A minibinder against a YgiT-type zinc finger domain-containing protein

The starting design is an 88-residue minibinder that lays its first strand alongside a strand of its target, a YgiT-type zinc finger domain-containing protein. All structures here are computed models, and the binding outcomes are predicted from them rather than measured.

Target sequence: MRCVICGSPDIEHKEVEEEIKVGNDIVIVPAKVKVCMNCGERYYDRETMKMLEEVEDKIEKKQLKFELMGKVLKVAGGDVKIKA

Starting design: GKEAERALIKHMANIGKEKDINVEVLYILEDGRPRYLVFKLENEDLNLIITVFFIERTVKILALPNEKGKGIVKDIIERFFKKLKELQ

Computed backbone of the complex, before any changes:
């Protein structure tokens, strides 16, 4: 299979960490997906899509336990000019 | 939408059964939501990838048939677009 984004044939099965945004929190969900090793694009099969939807539903119903990994922080003082 | 997506997936699965072709369905997400639907069709005579771009409403096709597979790929592509038109 060639990557539909960049055309690379280098696509591998990998375990990745999916990020689900819940209010001001980020919930990390491990998932096995195909990843283009050249551009990083992730490919999800129907089973994985169903699992992620079920996890999101359980998060809303407060039916999952979490490990604290870190904090989400916002830069103070409004707009910040950043030059490349 | 959702019903059209299911119908398209079933249509391609039926073609795969009819022609003895393995059909895999993949999603590419943007911000946790499906953006692209990818059909991968494969057997000894062909590799065919049909990518449906939901926002752009476009289709991209990558085909690598052998000589025997060329007519098969043409038929699949024609039936794909016929079905897509019916679902609009």
């Amino acid at each position: 299979m060639r990557c539909v984004i960049c055309g690379s044939p280098d696509i591998e099965h990998k375990e990745v960490e999916e990020e689900i945004k819940v209010g001001n929190d980020i919930v990390i969900v491990p998932a096995k997906v195909k990843v283009c090793m050249n551009c990083g694009e992730r490919y999800y099969d129907r089973e994985t899509m169903k699992m992620l939807e079920e996890v999101e539903d359980k998060i809303e119903k407060k039916q999952l336990k979490f490990e604290l990994m870190g904090k989400v922080l916002k830069v103070a003082g409004g707009d910040v000019k950043i030059k490349a | 939408g959702k019903e059209a997506e299911r119908a398209l997936i079933k249509h391609m699965a039926n073609i795969g059964k009819e022609k003895d072709i393995n059909v895999e369905v993949l999603y590419i997400l943007e911000d946790g939501r499906p953006r692209y639907l990818v059909f991968k069709l494969e057997n000894e005579d062909l590799n065919l990838i049909i990518t449906v771009f939901f926002i752009e409403r476009t289709v991209k096709i990558l085909a690598l048939p052998n000589e025997k597979g060329k007519g098969i790929v043409k038929d699949i592509i024609e039936r794909f677009f016929k079905k897509l038109k019916e679902l609009q």

Binder Tyr27 makes a backbone-to-backbone hydrogen bond with target Tyr44 and rests against target Arg46 and Met49. Binder Leu29 covers target Tyr44 and Met49, while binder Leu26 and Ile28 meet target Tyr43. Binder Glu24 forms a salt bridge with target Lys34, and the second and third strands reach the target's N-terminal loop. Each step is compared with the parent, the best design so far.

Step 1 changes binder Tyr27 to Phe and Val38 to Leu. Should these be adopted, the target is predicted to be held more weakly. Phe lacks the hydroxyl of the ring beside target Arg46 and Met49, and Leu adds bulk near target Val4. The variant cannot be placed reliably, so either could be responsible.

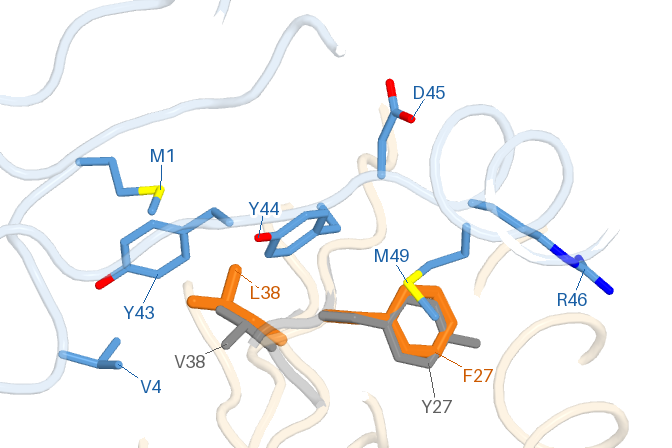
Binder Tyr27 to Phe and Val38 to Leu near target Val4, Tyr44, Arg46 and Met49, with old side chains gray, new ones orange and target residues blue. Each close-up shows one of several predicted models, with close polar atoms joined by dashes; the text follows the consensus of the predictions, so the two can differ.

In step 2, with binder Leu29 changed to Val, predicted binding appears greatly diminished. No dependable pose emerges, but the shorter Val may cover target Tyr44 and Met49 less well than Leu does.

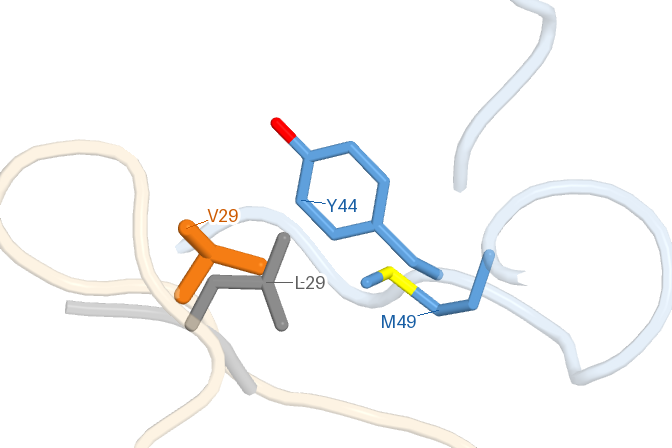
Binder Leu29 to Val beside target Tyr44 and Met49.

The binder of step 3, with Leu29 to Asp and Ile49 to Met, is a far weaker predicted hit than the parent. Its placement is uncertain. A charge against the nonpolar surfaces of target Tyr44 and Met49 is the likelier problem, since binder Ile49 only grazes the target's N-terminal loop, but the effects are not separated.

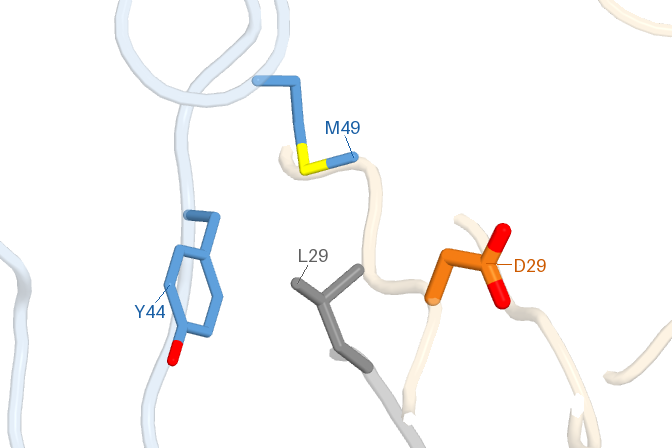
Binder Leu29 to Asp, overlaid on the parent's pose, with target Tyr44 and Met49.

The step 4 mutant combines binder Ile9 to Phe, Leu26 to Phe and Ile28 to Met, and is classed as reducing predicted affinity. In the parent, Ile9 leans on target Arg46 and the other two meet target Tyr43. Larger or longer side chains may fit poorly there, though no reliable model shows how.

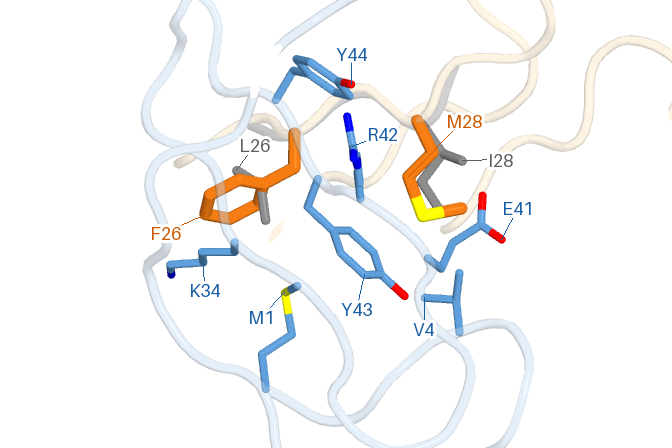
Binder Leu26 to Phe and Ile28 to Met near target Met1, Glu41 and Tyr43.

Step 5 changes binder Leu26 to Phe, Leu29 to Lys and Thr58 to Ser. Should these be adopted, the expected hold on the target is much weaker. Thr58 has no stable contact, whereas both leucines sit in the interface. The new pose is unresolved, but Lys would bring a charge to target Tyr44 and Met49.

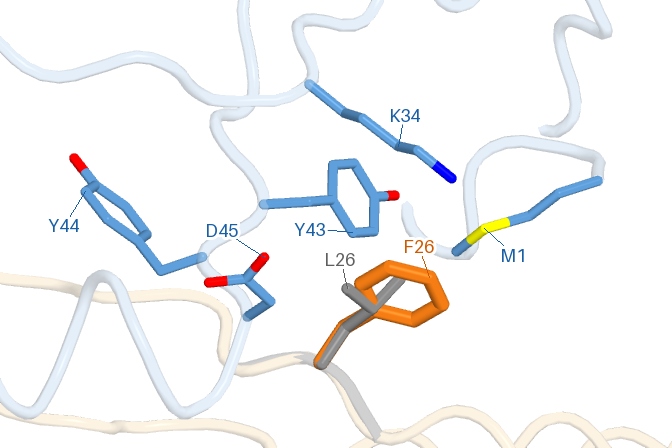
Binder Leu26 to Phe near target Met1, Tyr43 and Asp45.

In step 6, in the presence of binder Ile9 to Pro, Tyr27 to Trp and Ile28 to Leu, modelled binding appears diminished. Pro may disturb the helix that meets target Arg46, while the other replacements reshape the strand paired with target Tyr44. Without a trustworthy pose, these remain possibilities.

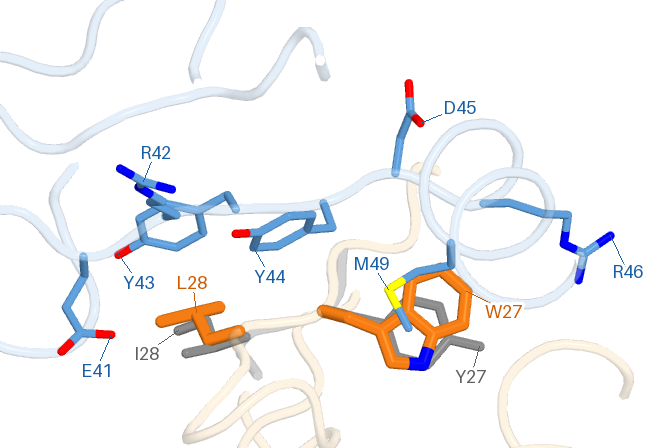
Binder Tyr27 to Trp and Ile28 to Leu near target Glu41, Tyr43, Tyr44 and Arg46.

The binder of step 7, with Glu24 to Trp, Leu26 to Trp and Tyr27 to Asp, is a much weaker computed hit than the parent. It gives up the charge paired with target Lys34 and the ring against target Met49, and adds bulk near target Tyr43. Any of these could matter, and its position on the target is unclear.

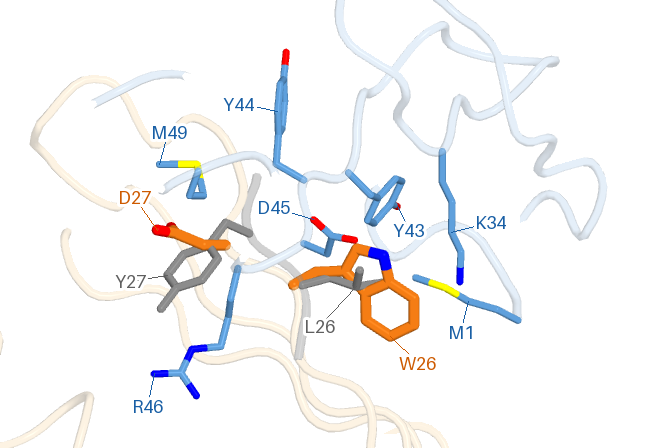
Binder Leu26 to Trp and Tyr27 to Asp, overlaid on the parent's pose, near target Tyr43, Tyr44 and Met49.

The step 8 mutant, binder Val25 to Asp with Leu29 to Ile, is classed as sharply reducing predicted affinity. Asp replaces a nonpolar contact with target Arg46, and Ile presents a differently branched shape to target Tyr44 and Met49. Modelling settles on no clear arrangement. The starting design is still the parent.

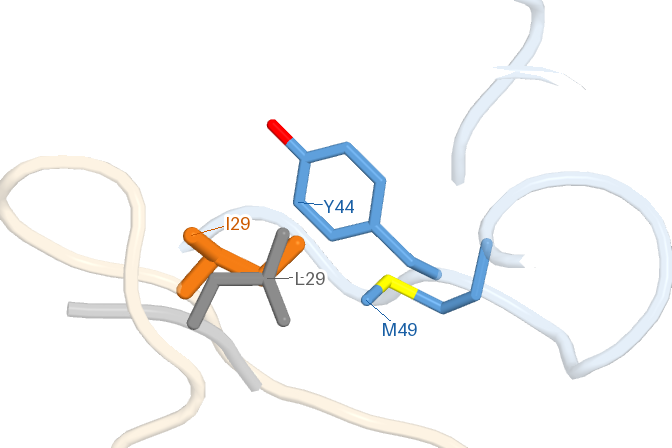
Binder Leu29 to Ile beside target Tyr44 and Met49.

Step 9 changes binder Asn47 to Glu and Leu62 to Met. Should these be adopted, the target is predicted to be held far more tightly. Neither old residue has a lasting contact. Now Glu47 hydrogen-bonds to the backbone of target Met1, Met62 lies against target Arg2 and Val4, and binder Lys60 gains a hydrogen bond to the backbone of target Val4. A fuller grip on this loop probably explains the gain, though neither replacement can be credited alone. Both are carried forward.

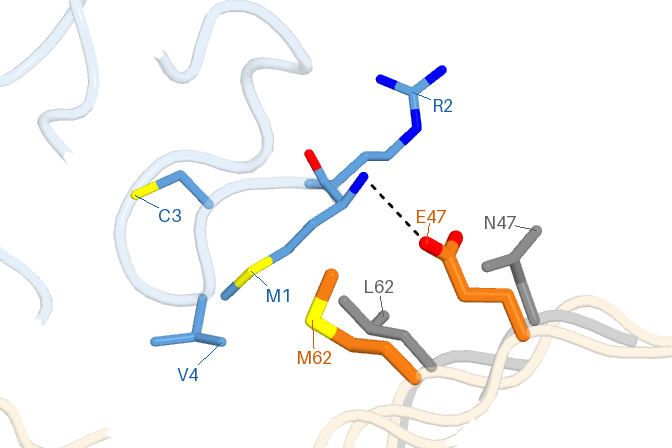
Binder Asn47 to Glu and Leu62 to Met near target Met1, Arg2, Cys3 and Val4.

In step 10, with binder Leu29 changed to Val in the new parent, predicted binding appears greatly diminished. Val still touches target Tyr44 and Met49, so no lost partner explains the drop. Together with step 2, this suggests that the reach and shape of Leu matter beyond its being nonpolar.

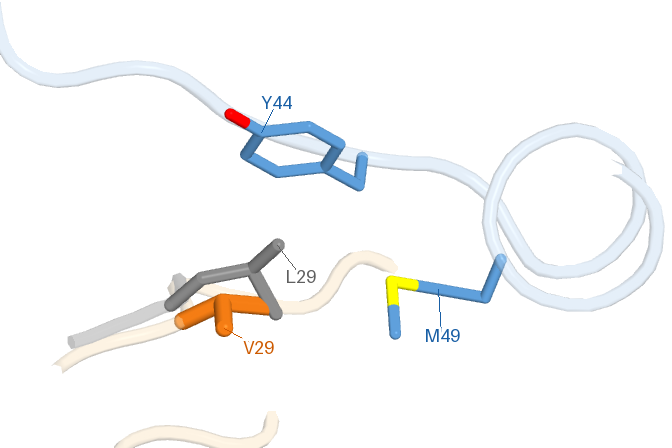
Binder Leu29 to Val with target Tyr44 and Met49.

The binder of step 11, with Tyr27 to Phe, Glu47 to Trp and Lys60 to Ile, is a far weaker predicted hit than the parent. It has no convincing pose. Removing the side chains that hydrogen-bond to the backbone of target Met1 and Val4 is a plausible cause, although Phe27 may contribute.

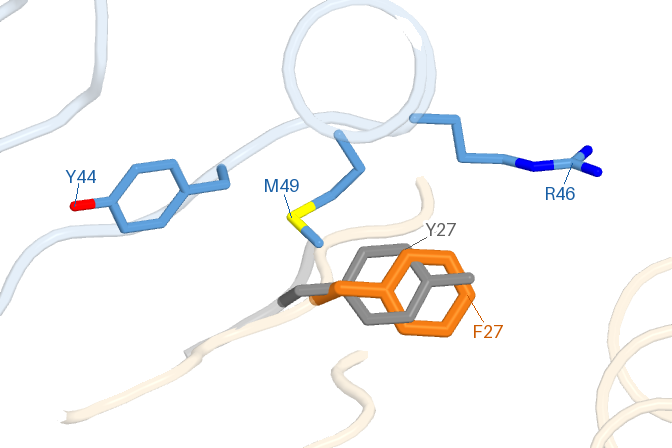
Binder Tyr27 to Phe, overlaid on the parent's pose, near target Tyr44, Arg46 and Met49.

The step 12 mutant, binder Glu24 to Gly, is classed as strongly reducing computed affinity. The salt bridge to target Lys34 disappears. Binder Ile28 also loses its contact with target Ile5, and binder Glu47 its hydrogen bond to target Met1. The missing charge and a more flexible strand may together loosen the wider interface.

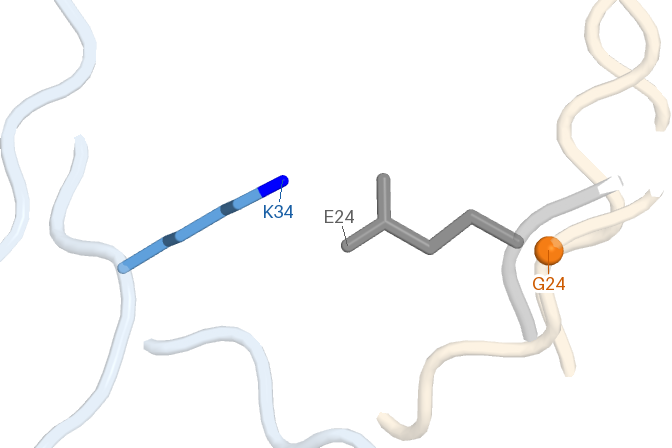
Binder Glu24 to Gly beside target Lys34.

Step 13 changes binder Lys40 to Ala. Should it be adopted, a tighter hold on the target is expected. Lys40 puts a positive charge close to target Lys34, and Ala likely relieves that repulsion while still touching target Met1. Binder Glu47 now rests on target Met1 and hydrogen-bonds to the backbone of target Arg2, which binder Ile49 also meets. Binder Ile28 and Tyr36 lose contact with target Ile5. This variant becomes the parent.

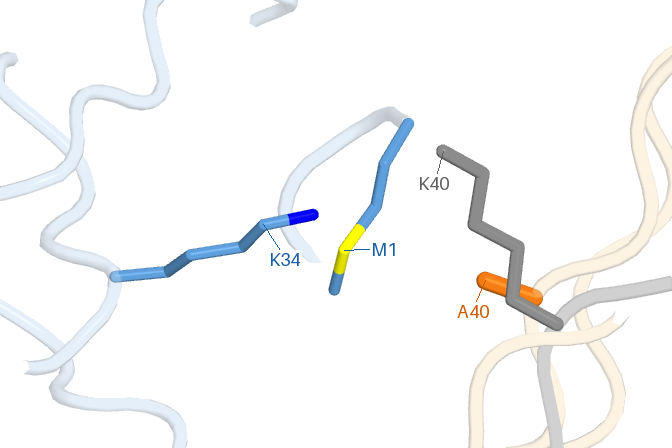
Binder Lys40 to Ala near target Met1 and Lys34.

In step 14, in the presence of binder Glu24 to Tyr, Leu29 to Ile and Lys60 to Tyr, modelled binding appears much diminished. The complex is too uncertain to interpret, but the replacements affect the salt bridge to target Lys34, the packing at target Tyr44 and Met49, and the hydrogen bond to target Val4 all at once.

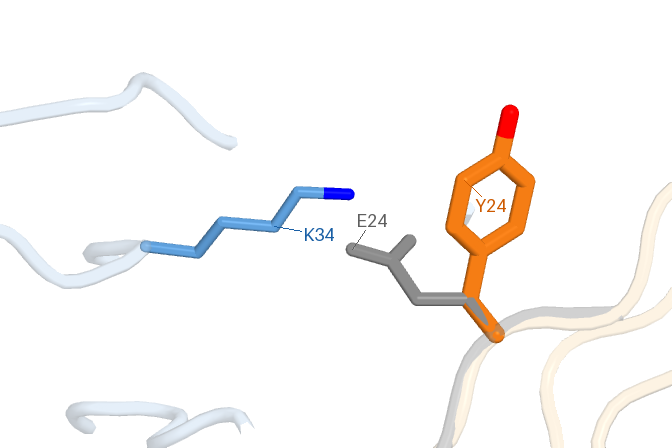
Binder Glu24 to Tyr, overlaid on the parent's pose, beside target Lys34.

The binder of step 15, with Lys2 to Arg, Val25 to Trp and Lys60 to Val, is a far weaker predicted hit than the parent. None of the new side chains keeps a steady contact. Binder Lys2 only brushes target Glu53 in the parent, so other losses probably count for more: binder positions 25 and 9 leave target Arg46, and the hydrogen bond to target Val4 goes. A new salt bridge from binder Glu47 to target Arg2 does not compensate.

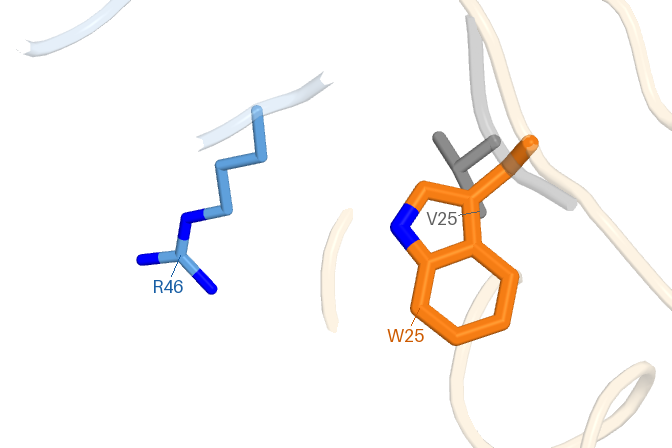
Binder Val25 to Trp beside target Arg46.

The step 16 mutant, binder Val38 to Ser with Lys60 to Gln, is classed as greatly reducing predicted affinity. Val38 already touches the target only lightly, and both new residues just skim target Val4. The hydrogen bond from Lys60 is lost, and binder Ala40 comes away from target Met1. This fits a role for Lys60, though Ser may also make the binder's strand less stable.

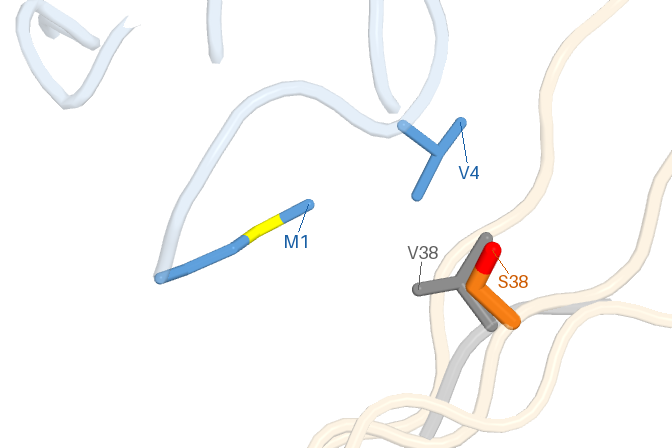
Binder Val38 to Ser near target Met1 and Val4.

Step 17 changes binder Glu24 to Tyr alone. Should it be adopted, the target is predicted to be held more weakly. A glancing contact with target Lys34 replaces the salt bridge. Since Gly also does worse than Glu here, the negative charge seems to be what this position contributes.

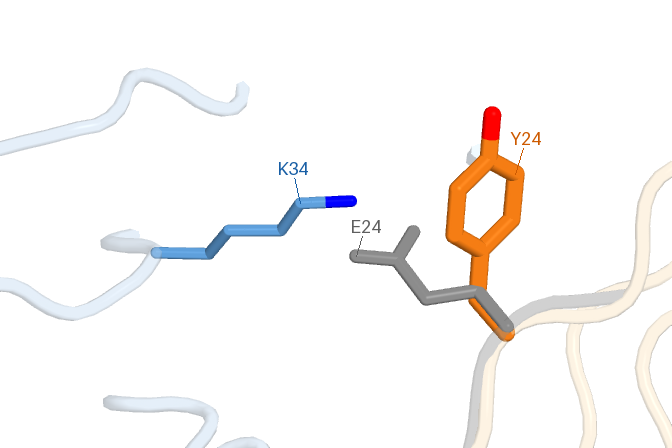
Binder Glu24 to Tyr beside target Lys34.

In step 18, in the presence of binder Arg33 to Lys, Ile49 to Ala and Phe53 to Asp, predicted binding appears enhanced. Binder positions 33 and 53 have no stable contact before or after. Ile49 lies against target Met1 and Arg2, whereas Ala only grazes target Val4. Binder Glu42 gains a hydrogen bond to the backbone of target Met1, and binder Ile28 regains target Ile5. Binder Glu47 trades its packing and backbone hydrogen bond for a salt bridge with target Arg2. The smaller Ala may let the loop settle differently, but its effect is not isolated. All three replacements are kept.

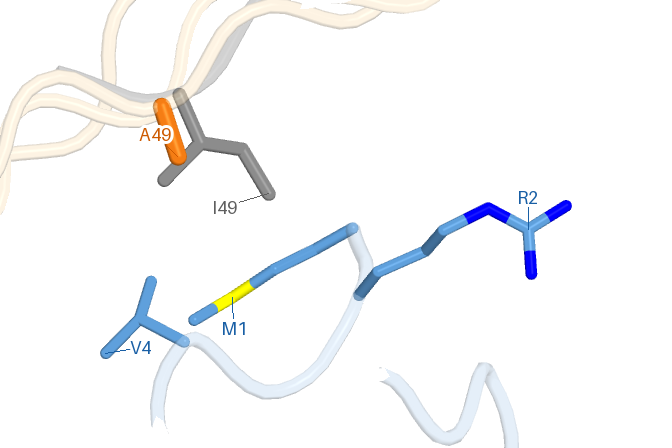
Binder Ile49 to Ala near target Met1, Arg2 and Val4.

The best design overall is that of step 18, predicted to bind far better than the start. It carries Arg33 to Lys, Lys40 to Ala, Asn47 to Glu, Ile49 to Ala, Phe53 to Asp and Leu62 to Met.

Final design: GKEAERALIKHMANIGKEKDINVEVLYILEDGKPRYLVFALENEDLELAITVDFIERTVKIMALPNEKGKGIVKDIIERFFKKLKELQ

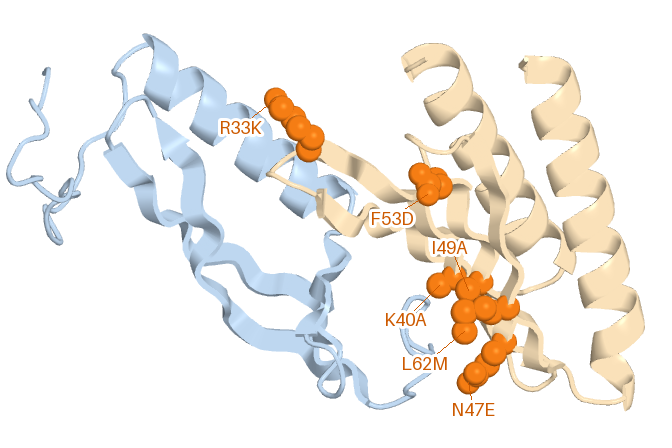
The whole final complex, with the target pale blue, the binder pale orange and side chains that differ from the start as orange spheres.

The predictions favor a binder whose first strand pairs with target Tyr44 through Tyr27 and covers the surrounding surface with Val25, Leu26, Ile28 and Leu29, with binder Ile9 and Pro34 meeting target Arg46 and Met49. The clearest preferences come from single replacements: Leu at binder position 29 against target Tyr44 and Met49, an acidic side chain at position 24 for target Lys34, and a small neutral one at position 40.

They also favor engaging the target's N-terminal loop, although that evidence comes from combined replacements. Binder Glu42 and Lys60 hydrogen-bond to its backbone, Glu47 pairs with target Arg2, and Val38 and Met62 offer nonpolar surface to target Val4, with a small residue at binder position 49. They disfavor shortening Leu29, removing the charge of Glu24 and placing a positive charge near target Lys34. Less certainly, they also disfavor a charge at binder position 29, bulkier aromatic residues along the first strand and the loss of Lys60.